The target was a MerR family transcriptional regulator from Pseudomonadota: MSTTPKRVATRAATAEPATELTLLDISRTCAVQTDFILELIEEGVLAPLAGSAPGSWRFTTVQTRQVTVAARLQRDLGVNPAGAALALQLLDELETLRAQLAASASDDDSGPSSTRSD

The starting design was a 64-residue minibinder: MDKSIIDVLLKYYDKLIKEAGMSPEEAARFLKEILKYYIEKQGIPEEEAKELIKEFEKEIKKLQ

Modelled complex:
């Protein structure tokens, strides 16, 4: 039994923005009922990427993360949909602030250490 | 110390009470959980995290 180690660079860092998740995919991934996701959409805090009806809606992986946070807050703190919407806005502001501080503080990747492949 | 993070959290205190109908105590717990999640997600060093939480608790008590 021998497994050939693959050097294939399956780069998760490659953009997977075309990943289109359905309402059911998000429900399963985040362990929440679809009704909760529908409430987030009705509050305007979550908007499907495409589709005009629930069965045709598509979402991104970024939105899956948003639902995960909102679900945690509902479970732990009992927040209503309005509170979940404010939570997501707040987290987005915090991430933006942190990214701006990191970018302006230093660009440590200023040495694009090229791939030194021989 | 990143006091800007605390300032952002405190801005949402009134919003949570007025727009989400939370009590002052619920709003304070809500913001503390958000700060904890942020600390974990960003991998903030323990010593910096302790100072952030301490400053947050100090400031939020003034509002309660």
């Amino acid at each position: 039994m021998s497994t050939t180690p693959k050097r294939v660079a399956t780069r998760a860092a490659t953009a997977e923005p075309a990943t289109e998740l359905t309402l059911l995919d998000i429900s399963r991934t985040c362990a929440v009922q679809t009704d909760f996701i529908l409430e987030l959409i009705e509050e305007g805090v979550l908007a499907p990427l495409a589709g005009s009806a629930p069965g045709s809606w598509r979402f991104t992986t970024v939105q899956t993360r948003q639902v995960t946070v909102a679900a945690r807050l509902q479970r732990d703190l009992g927040v209503n949909p309005a509170g979940a919407a404010l939570a997501l806005q707040l987290l987005d502001e915090l991430e933006t602030l942190r990214a701006q501080l990191a970018a302006s503080a230093s660009d440590d990747d200023s040495g694009p250490s090229s791939t030194r492949s021989d | 110390m990143d006091k800007s993070i605390i300032d952002v959290l405190l801005k949402y205190y009134d919003k949570l009470i007025k727009e989400a109908g939370m009590s002052p105590e619920e709003a304070a717990r809500f913001l503390k959980e958000i700060l904890k999640y942020y600390i974990e997600k960003q991998g903030i060093p323990e010593e910096e995290a302790k100072e952030l939480i301490k400053e947050f608790e100090k400031e939020i008590k003034k509002l309660q």

The target site was mostly helical, with a hydrophobic stretch running from L73, L77 and V79 through L86, L90, L91 and L94 to L97. Alongside lay charged residues, including R65, R72, E93 and R98. Two binder helices met this surface, the first presenting V8, L9 and Y12, and the second F30, I34, Y37 and Y38. Throughout, residues numbered 65 or higher are the target's, and the rest are the binder's. All structures and binding outcomes here came from computation, not measurement.

The first candidate changed E to L at position 26, Y to I at 37 and K to E at 41. Predicted affinity rose. K41 had sat near the target's R65, positive against positive, whereas E41 formed a salt bridge with it, a plausible source of the gain. I37 kept the contacts with V69 and L91 and added R72, while L26 only grazed L77. This became the parent sequence, the best so far and the base for further replacements.

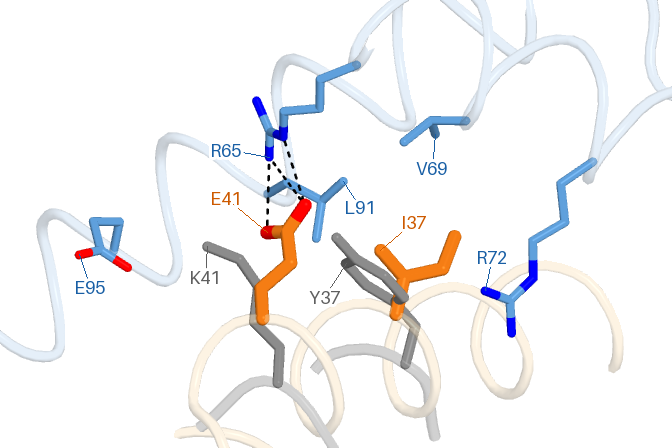
Y to I at 37 and K to E at 41 near target R65, V69, R72 and L91, with old side chains gray, new ones orange and target residues blue. Here and below, any dashes link polar atoms that lie close in one sampled model; the text counts only contacts that most of the models share.

Next came S to M at position 4 and Y to F at 38, and computed binding went up. Serine had hardly reached the target's L97, but the longer methionine lay against both L97 and L101. F38, lacking tyrosine's hydroxyl, kept L94 and added E95 and R98. Both replacements were carried forward.

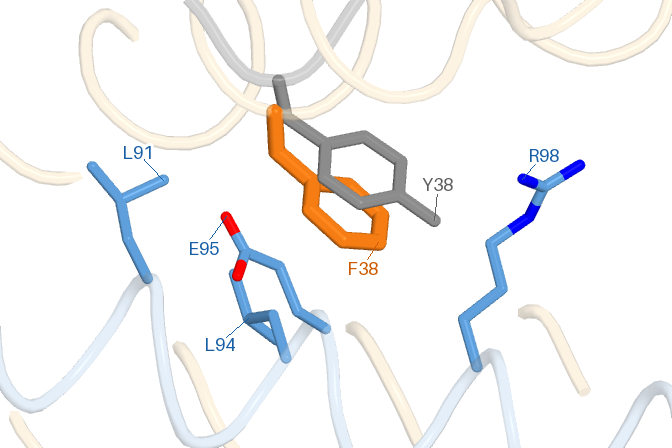
Y to F at 38, with target L91, L94, E95 and R98.

Replacing A with V at position 20 and M with K at 22 left predicted affinity about level. Neither new residue held a steady target contact, so M22's contact with V79 seemed dispensable. The parent sequence stayed as it was.

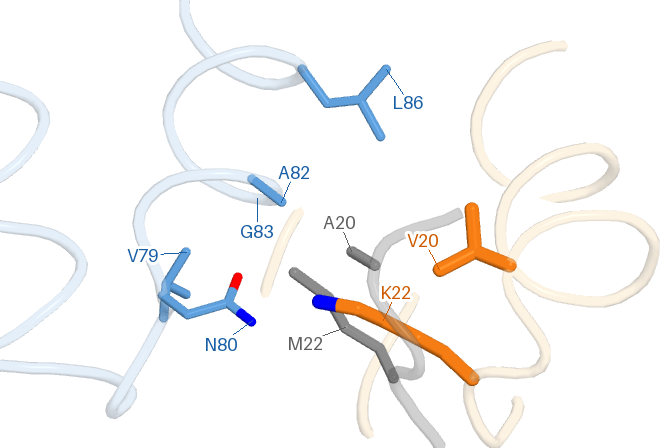
A to V at 20 and M to K at 22, with target V79, N80 and A82.

L to V at position 9, together with L to A at 16, gave a predicted gain. Position 9 shifted its contact from target L90 to L94. The small A16 only brushed L86, while the binder's K15 and F30 now met that leucine, so trimming these side chains may have let their neighbors settle closer. This candidate became the parent sequence.

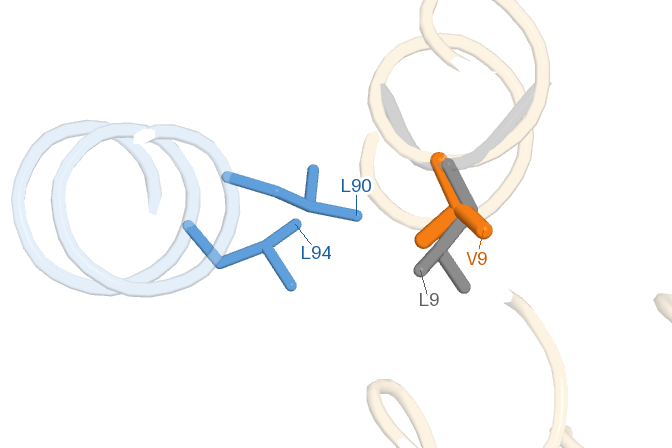
L to V at 9, with target L90 and L94.

With K to V at position 15 and E to Q at 19, computed binding hardly moved. Valine rested on target L86 as lysine had, and position 19 remained at the fringe of the interface. Neither replacement was kept.

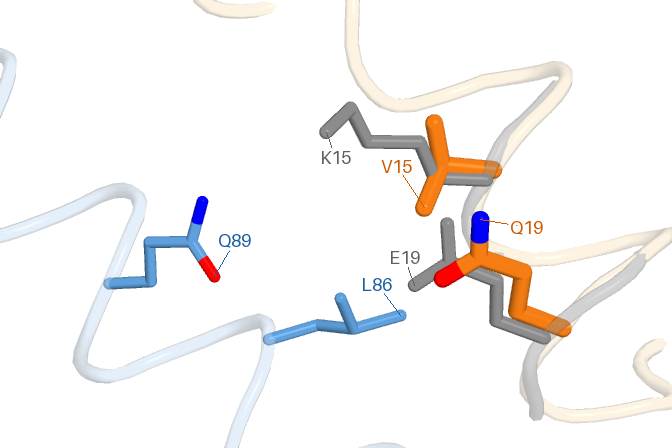
K to V at 15 and E to Q at 19, with target L86 and Q89.

Changing L to Y at position 26 and F to Q at 30 brought a large predicted loss. F30's ring had lain against target V79, G83, L86 and A87. Glutamine kept V79 and hydrogen-bonded to the backbone of G83, as Y26 did to that of L77, while the binder's E33 lost its salt bridge with R72. The new hydrogen bonds apparently could not make up for the lost hydrophobic packing, and the candidate was dropped.

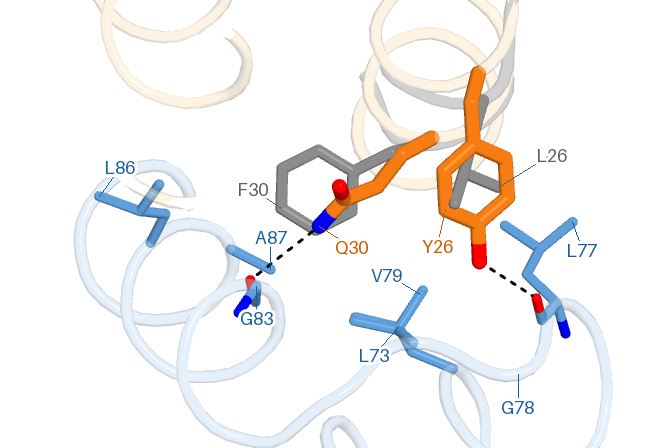
L to Y at 26 and F to Q at 30, with target L77, V79, G83, L86 and A87.

A candidate with Y to H at position 12, A to L at 16 and F to I at 30 was predicted to bind more weakly. H12 preserved the hydrogen bond to target E93 but lost L86, and I30 reached only V79. Although L16 regained contact with L86, shrinking both aromatic residues probably cost more. The parent sequence stood.

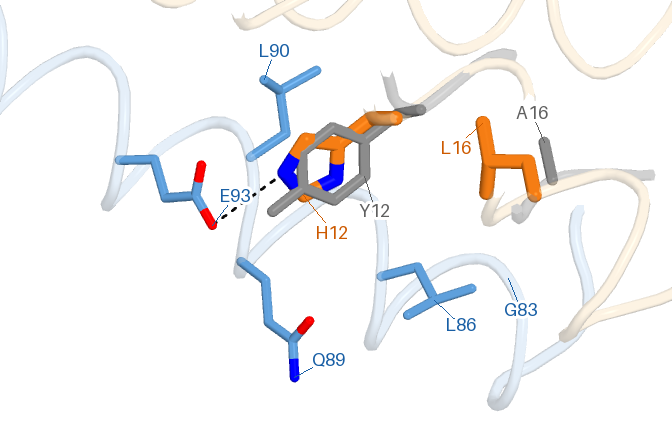
Y to H at 12 and A to L at 16, with target L86, Q89, L90 and E93.

K to Y at position 11, K to R at 15 and E to A at 33 made little difference to predicted affinity and were not retained. Positions 11 and 33 lost their salt bridges to target E93 and R72, while R15 added a hydrogen bond to Q89. Either those bridges contributed little or new contacts offset them.

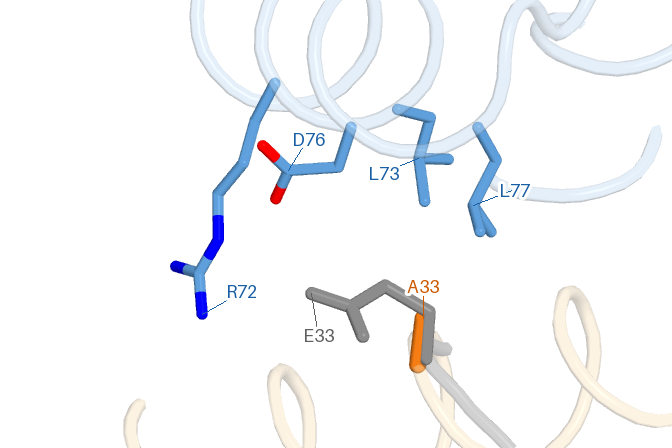
E to A at 33, with target R72, L73, D76 and L77.

After Y to F at position 12, L to Q at 31 and I to L at 34, computed binding went down. F12 kept tyrosine's neighbors but had no hydroxyl to bond with target E93. Q31 put a polar group near L90, and L34 added contact with L73. The missing hydrogen bond was one possible cause, and all three replacements were discarded.

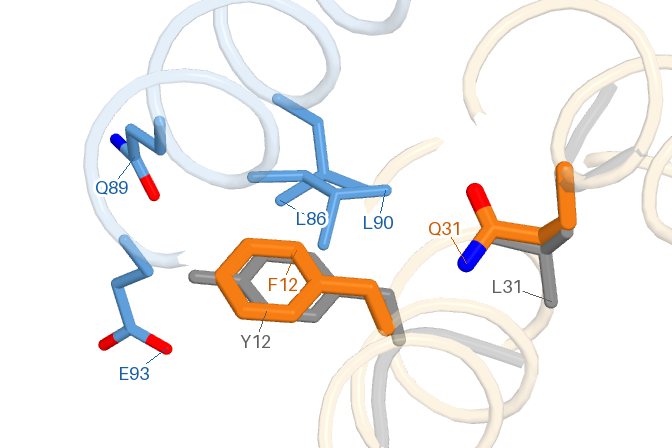
Y to F at 12 and L to Q at 31 near target L86, Q89, L90 and E93, with the old binder overlaid on the new pose.

Another candidate paired F to Q at position 30 with E to M at 40. Predicted affinity fell. Q30 again bonded to the backbone of target G83 and lost L86, while M40 gave up a salt bridge with R72. This second setback with glutamine suggested a preference for a large ring at 30, and the parent sequence was kept.

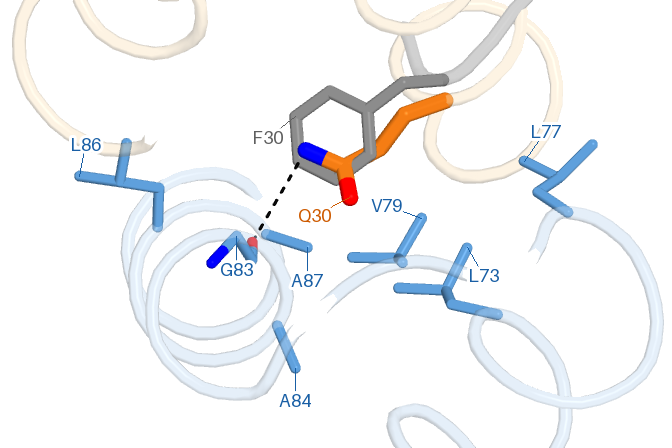
F to Q at 30, with target L73, V79, G83, L86 and A87.

R to K at position 29 and E to S at 41 left computed binding essentially unchanged and were set aside. K29 still leaned on target L77, but S41 had no salt bridge to R65. Removing the original lysine's repulsion may therefore have mattered more than forming that bridge.

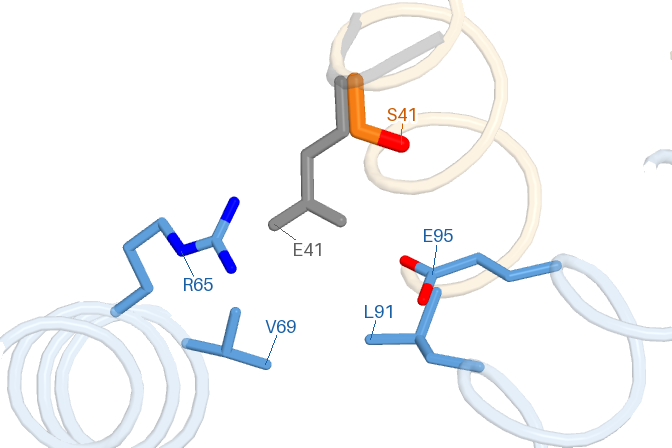
E to S at 41, with target R65, V69, L91 and E95.

The combination of E to D at position 19, A to L at 20 and R to H at 29 produced no clear predicted change. L20 traded a backbone hydrogen bond with target N80 for contact with G83 and L86. D19 lost touch with the target, and H29 only skimmed L77. None was adopted.

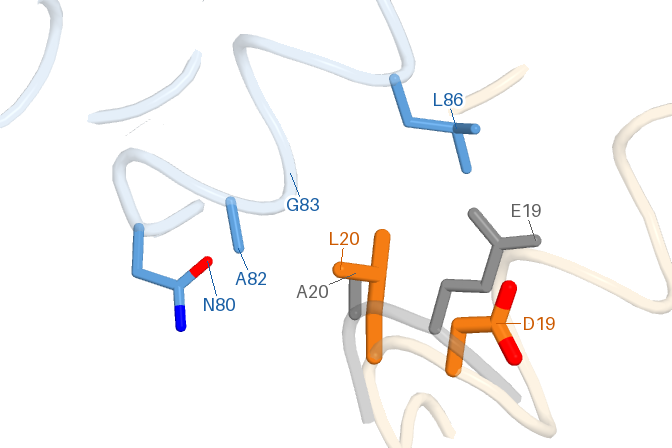
E to D at 19 and A to L at 20, with target N80, A82, G83 and L86.

Y to L at position 12 and M to W at 22 led to a predicted loss and were rejected. W22 met target V79 as methionine had, but L12 lost Q89 and the hydrogen bond to E93. The binder's V8 and K11 also parted from E93, suggesting that tyrosine helped hold this patch together.

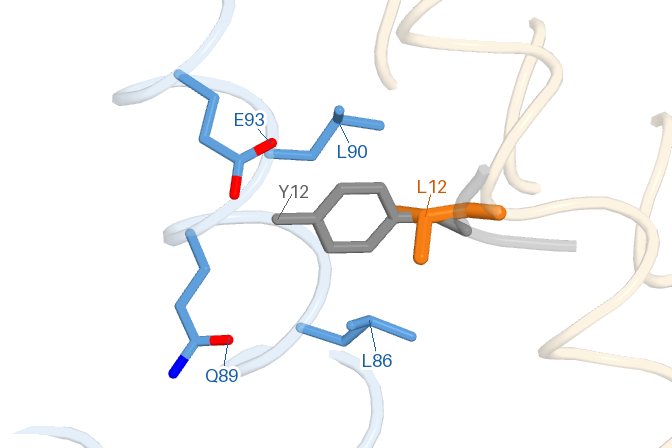
Y to L at 12, with target L86, Q89, L90 and E93.

With K to R at position 11, M to Q at 22 and Q to F at 42, predicted affinity fell. R11 maintained the salt bridge to target E93, while Q22 made only glancing contact with V79. F42 lay against E95 and R98 without glutamine's hydrogen bonds to R98, perhaps a poor trade among charged neighbors. The parent sequence remained.

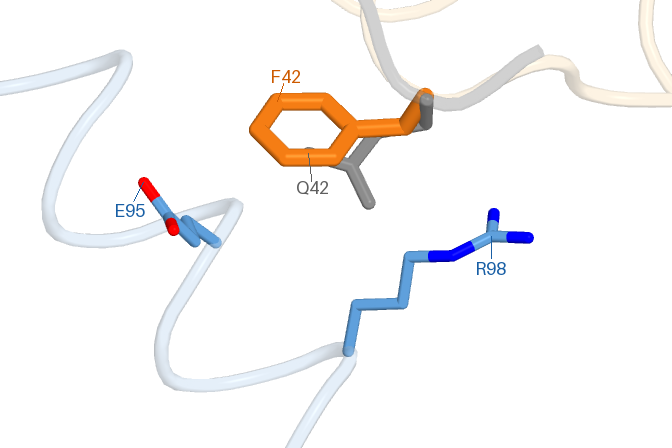
Q to F at 42, with target E95 and R98.

E to L at position 19, E to K at 33 and Q to K at 42 kept computed binding roughly steady. L19 rested on target L86, K33 formed a salt bridge with D76 instead of R72, and K42 exchanged the hydrogen bonds to R98 for a bridge to E95. With both charges available nearby, the swaps may have balanced out. They were not carried forward.

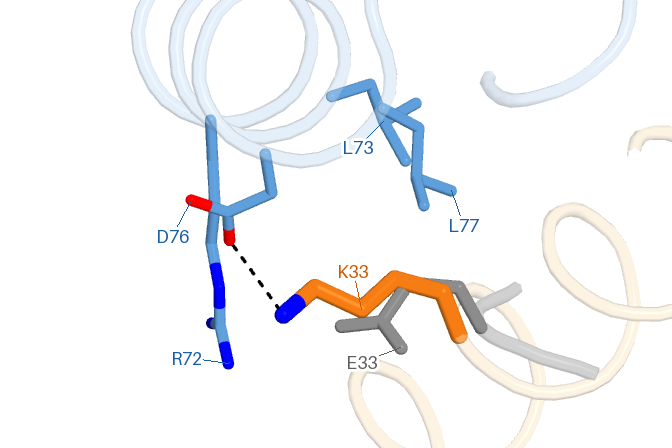
E to K at 33, with target R72, L73, D76 and L77.

The candidate carrying F to E at position 38, E to K at 40 and I to V at 44 was predicted to bind more weakly. E38 gained a salt bridge to target R98 but put a charge against hydrophobic L94, a likely penalty. K40 lost the bridge to R72, and V44 fell short of R98. These replacements went no further.

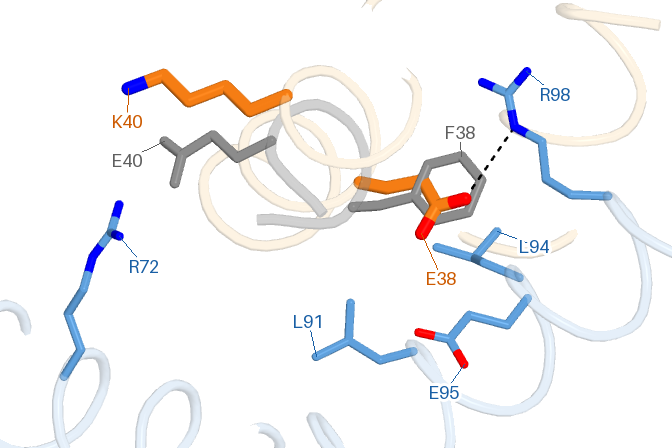
F to E at 38 and E to K at 40, with target R72, L94, E95 and R98.

M to S at position 1, E to I at 19 and I to T at 34 yielded a candidate predicted to bind more tightly. The contacts did not explain why. T34 met target A87, L90 and L91 just as isoleucine had, I19 stayed peripheral, and S1 made less contact with L101. This became the parent sequence.

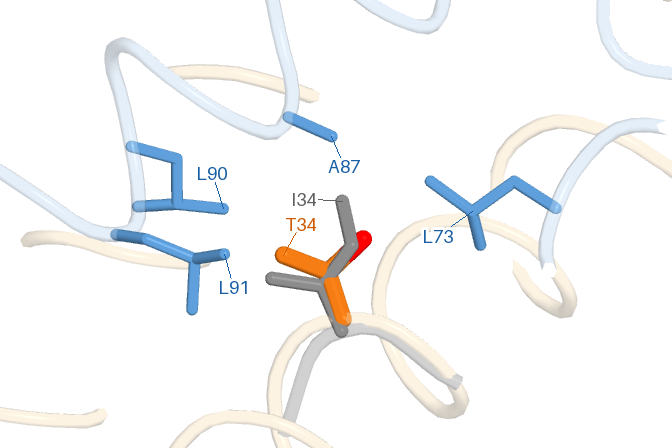
I to T at 34, with target L73, A87, L90 and L91.

Following R to L at position 29 and E to R at 40, predicted affinity was much the same, and neither was kept. L29 preserved the contact with target L77. R40 replaced the salt bridge to R72 with a like-charge pairing, which suggested that losing this bridge had not driven the earlier losses.

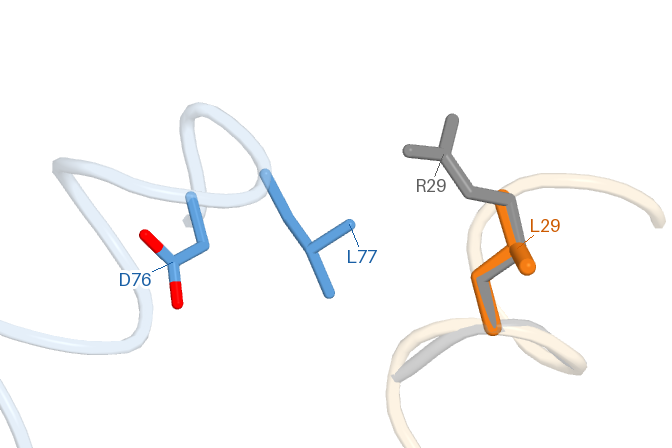
R to L at 29, with target D76 and L77.

A to F at position 20 and F to W at 30 left computed binding about where it was. F20 contacted target A82 and L86 but lost the backbone bond to N80. W30 covered L73, V79, L86 and A87 and hydrogen-bonded to the backbone of G83, so another large aromatic seemed acceptable there. The parent sequence was retained.

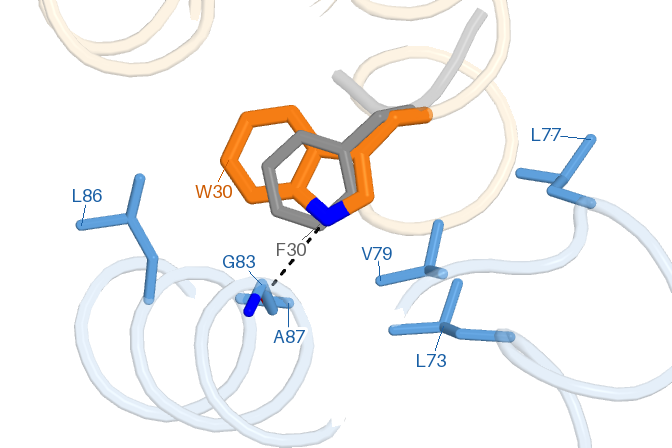
F to W at 30, with target L73, V79, G83, L86 and A87.

The best design overall carried S1, M4, V9, A16, I19, L26, T34, I37, F38 and E41, for a large predicted gain over the start: SDKMIIDVVLKYYDKAIKIAGMSPELAARFLKETLKIFIEEQGIPEEEAKELIKEFEKEIKKLQ

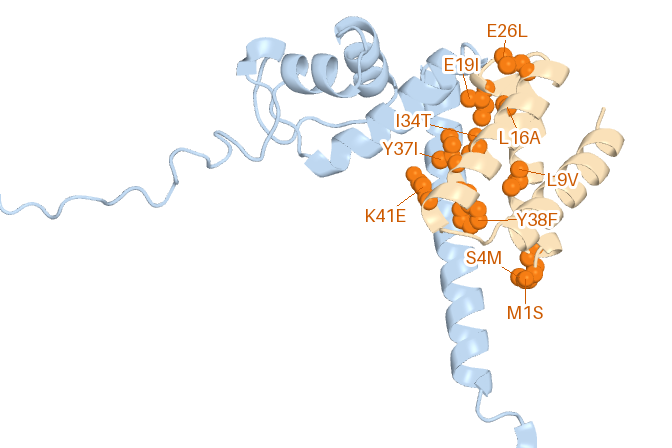
The whole final complex, with the target pale blue, the binder pale orange and side chains that differ from the start as orange spheres.

Because replacements always came in groups, the lessons for single positions remained inferences. The predictions most consistently favored two aromatic anchors on the binder: phenylalanine or tryptophan at 30, against target V79, L86 and A87, and tyrosine at 12, covering L86 and L90 while hydrogen-bonding to E93. They also favored nonpolar side chains along the rest of the hydrophobic stretch, namely M4, V9, I37 and F38, with room for a small alanine at 16 and threonine at 34.

At the charged rim the predictions were more permissive, tolerating the loss of salt bridges at 11, 33, 40 or 41, and either glutamine or lysine at 42. They argued against lysine at 41 beside target R65, a charge at 38 beside L94, and giving up either aromatic anchor, even in return for a new hydrogen bond.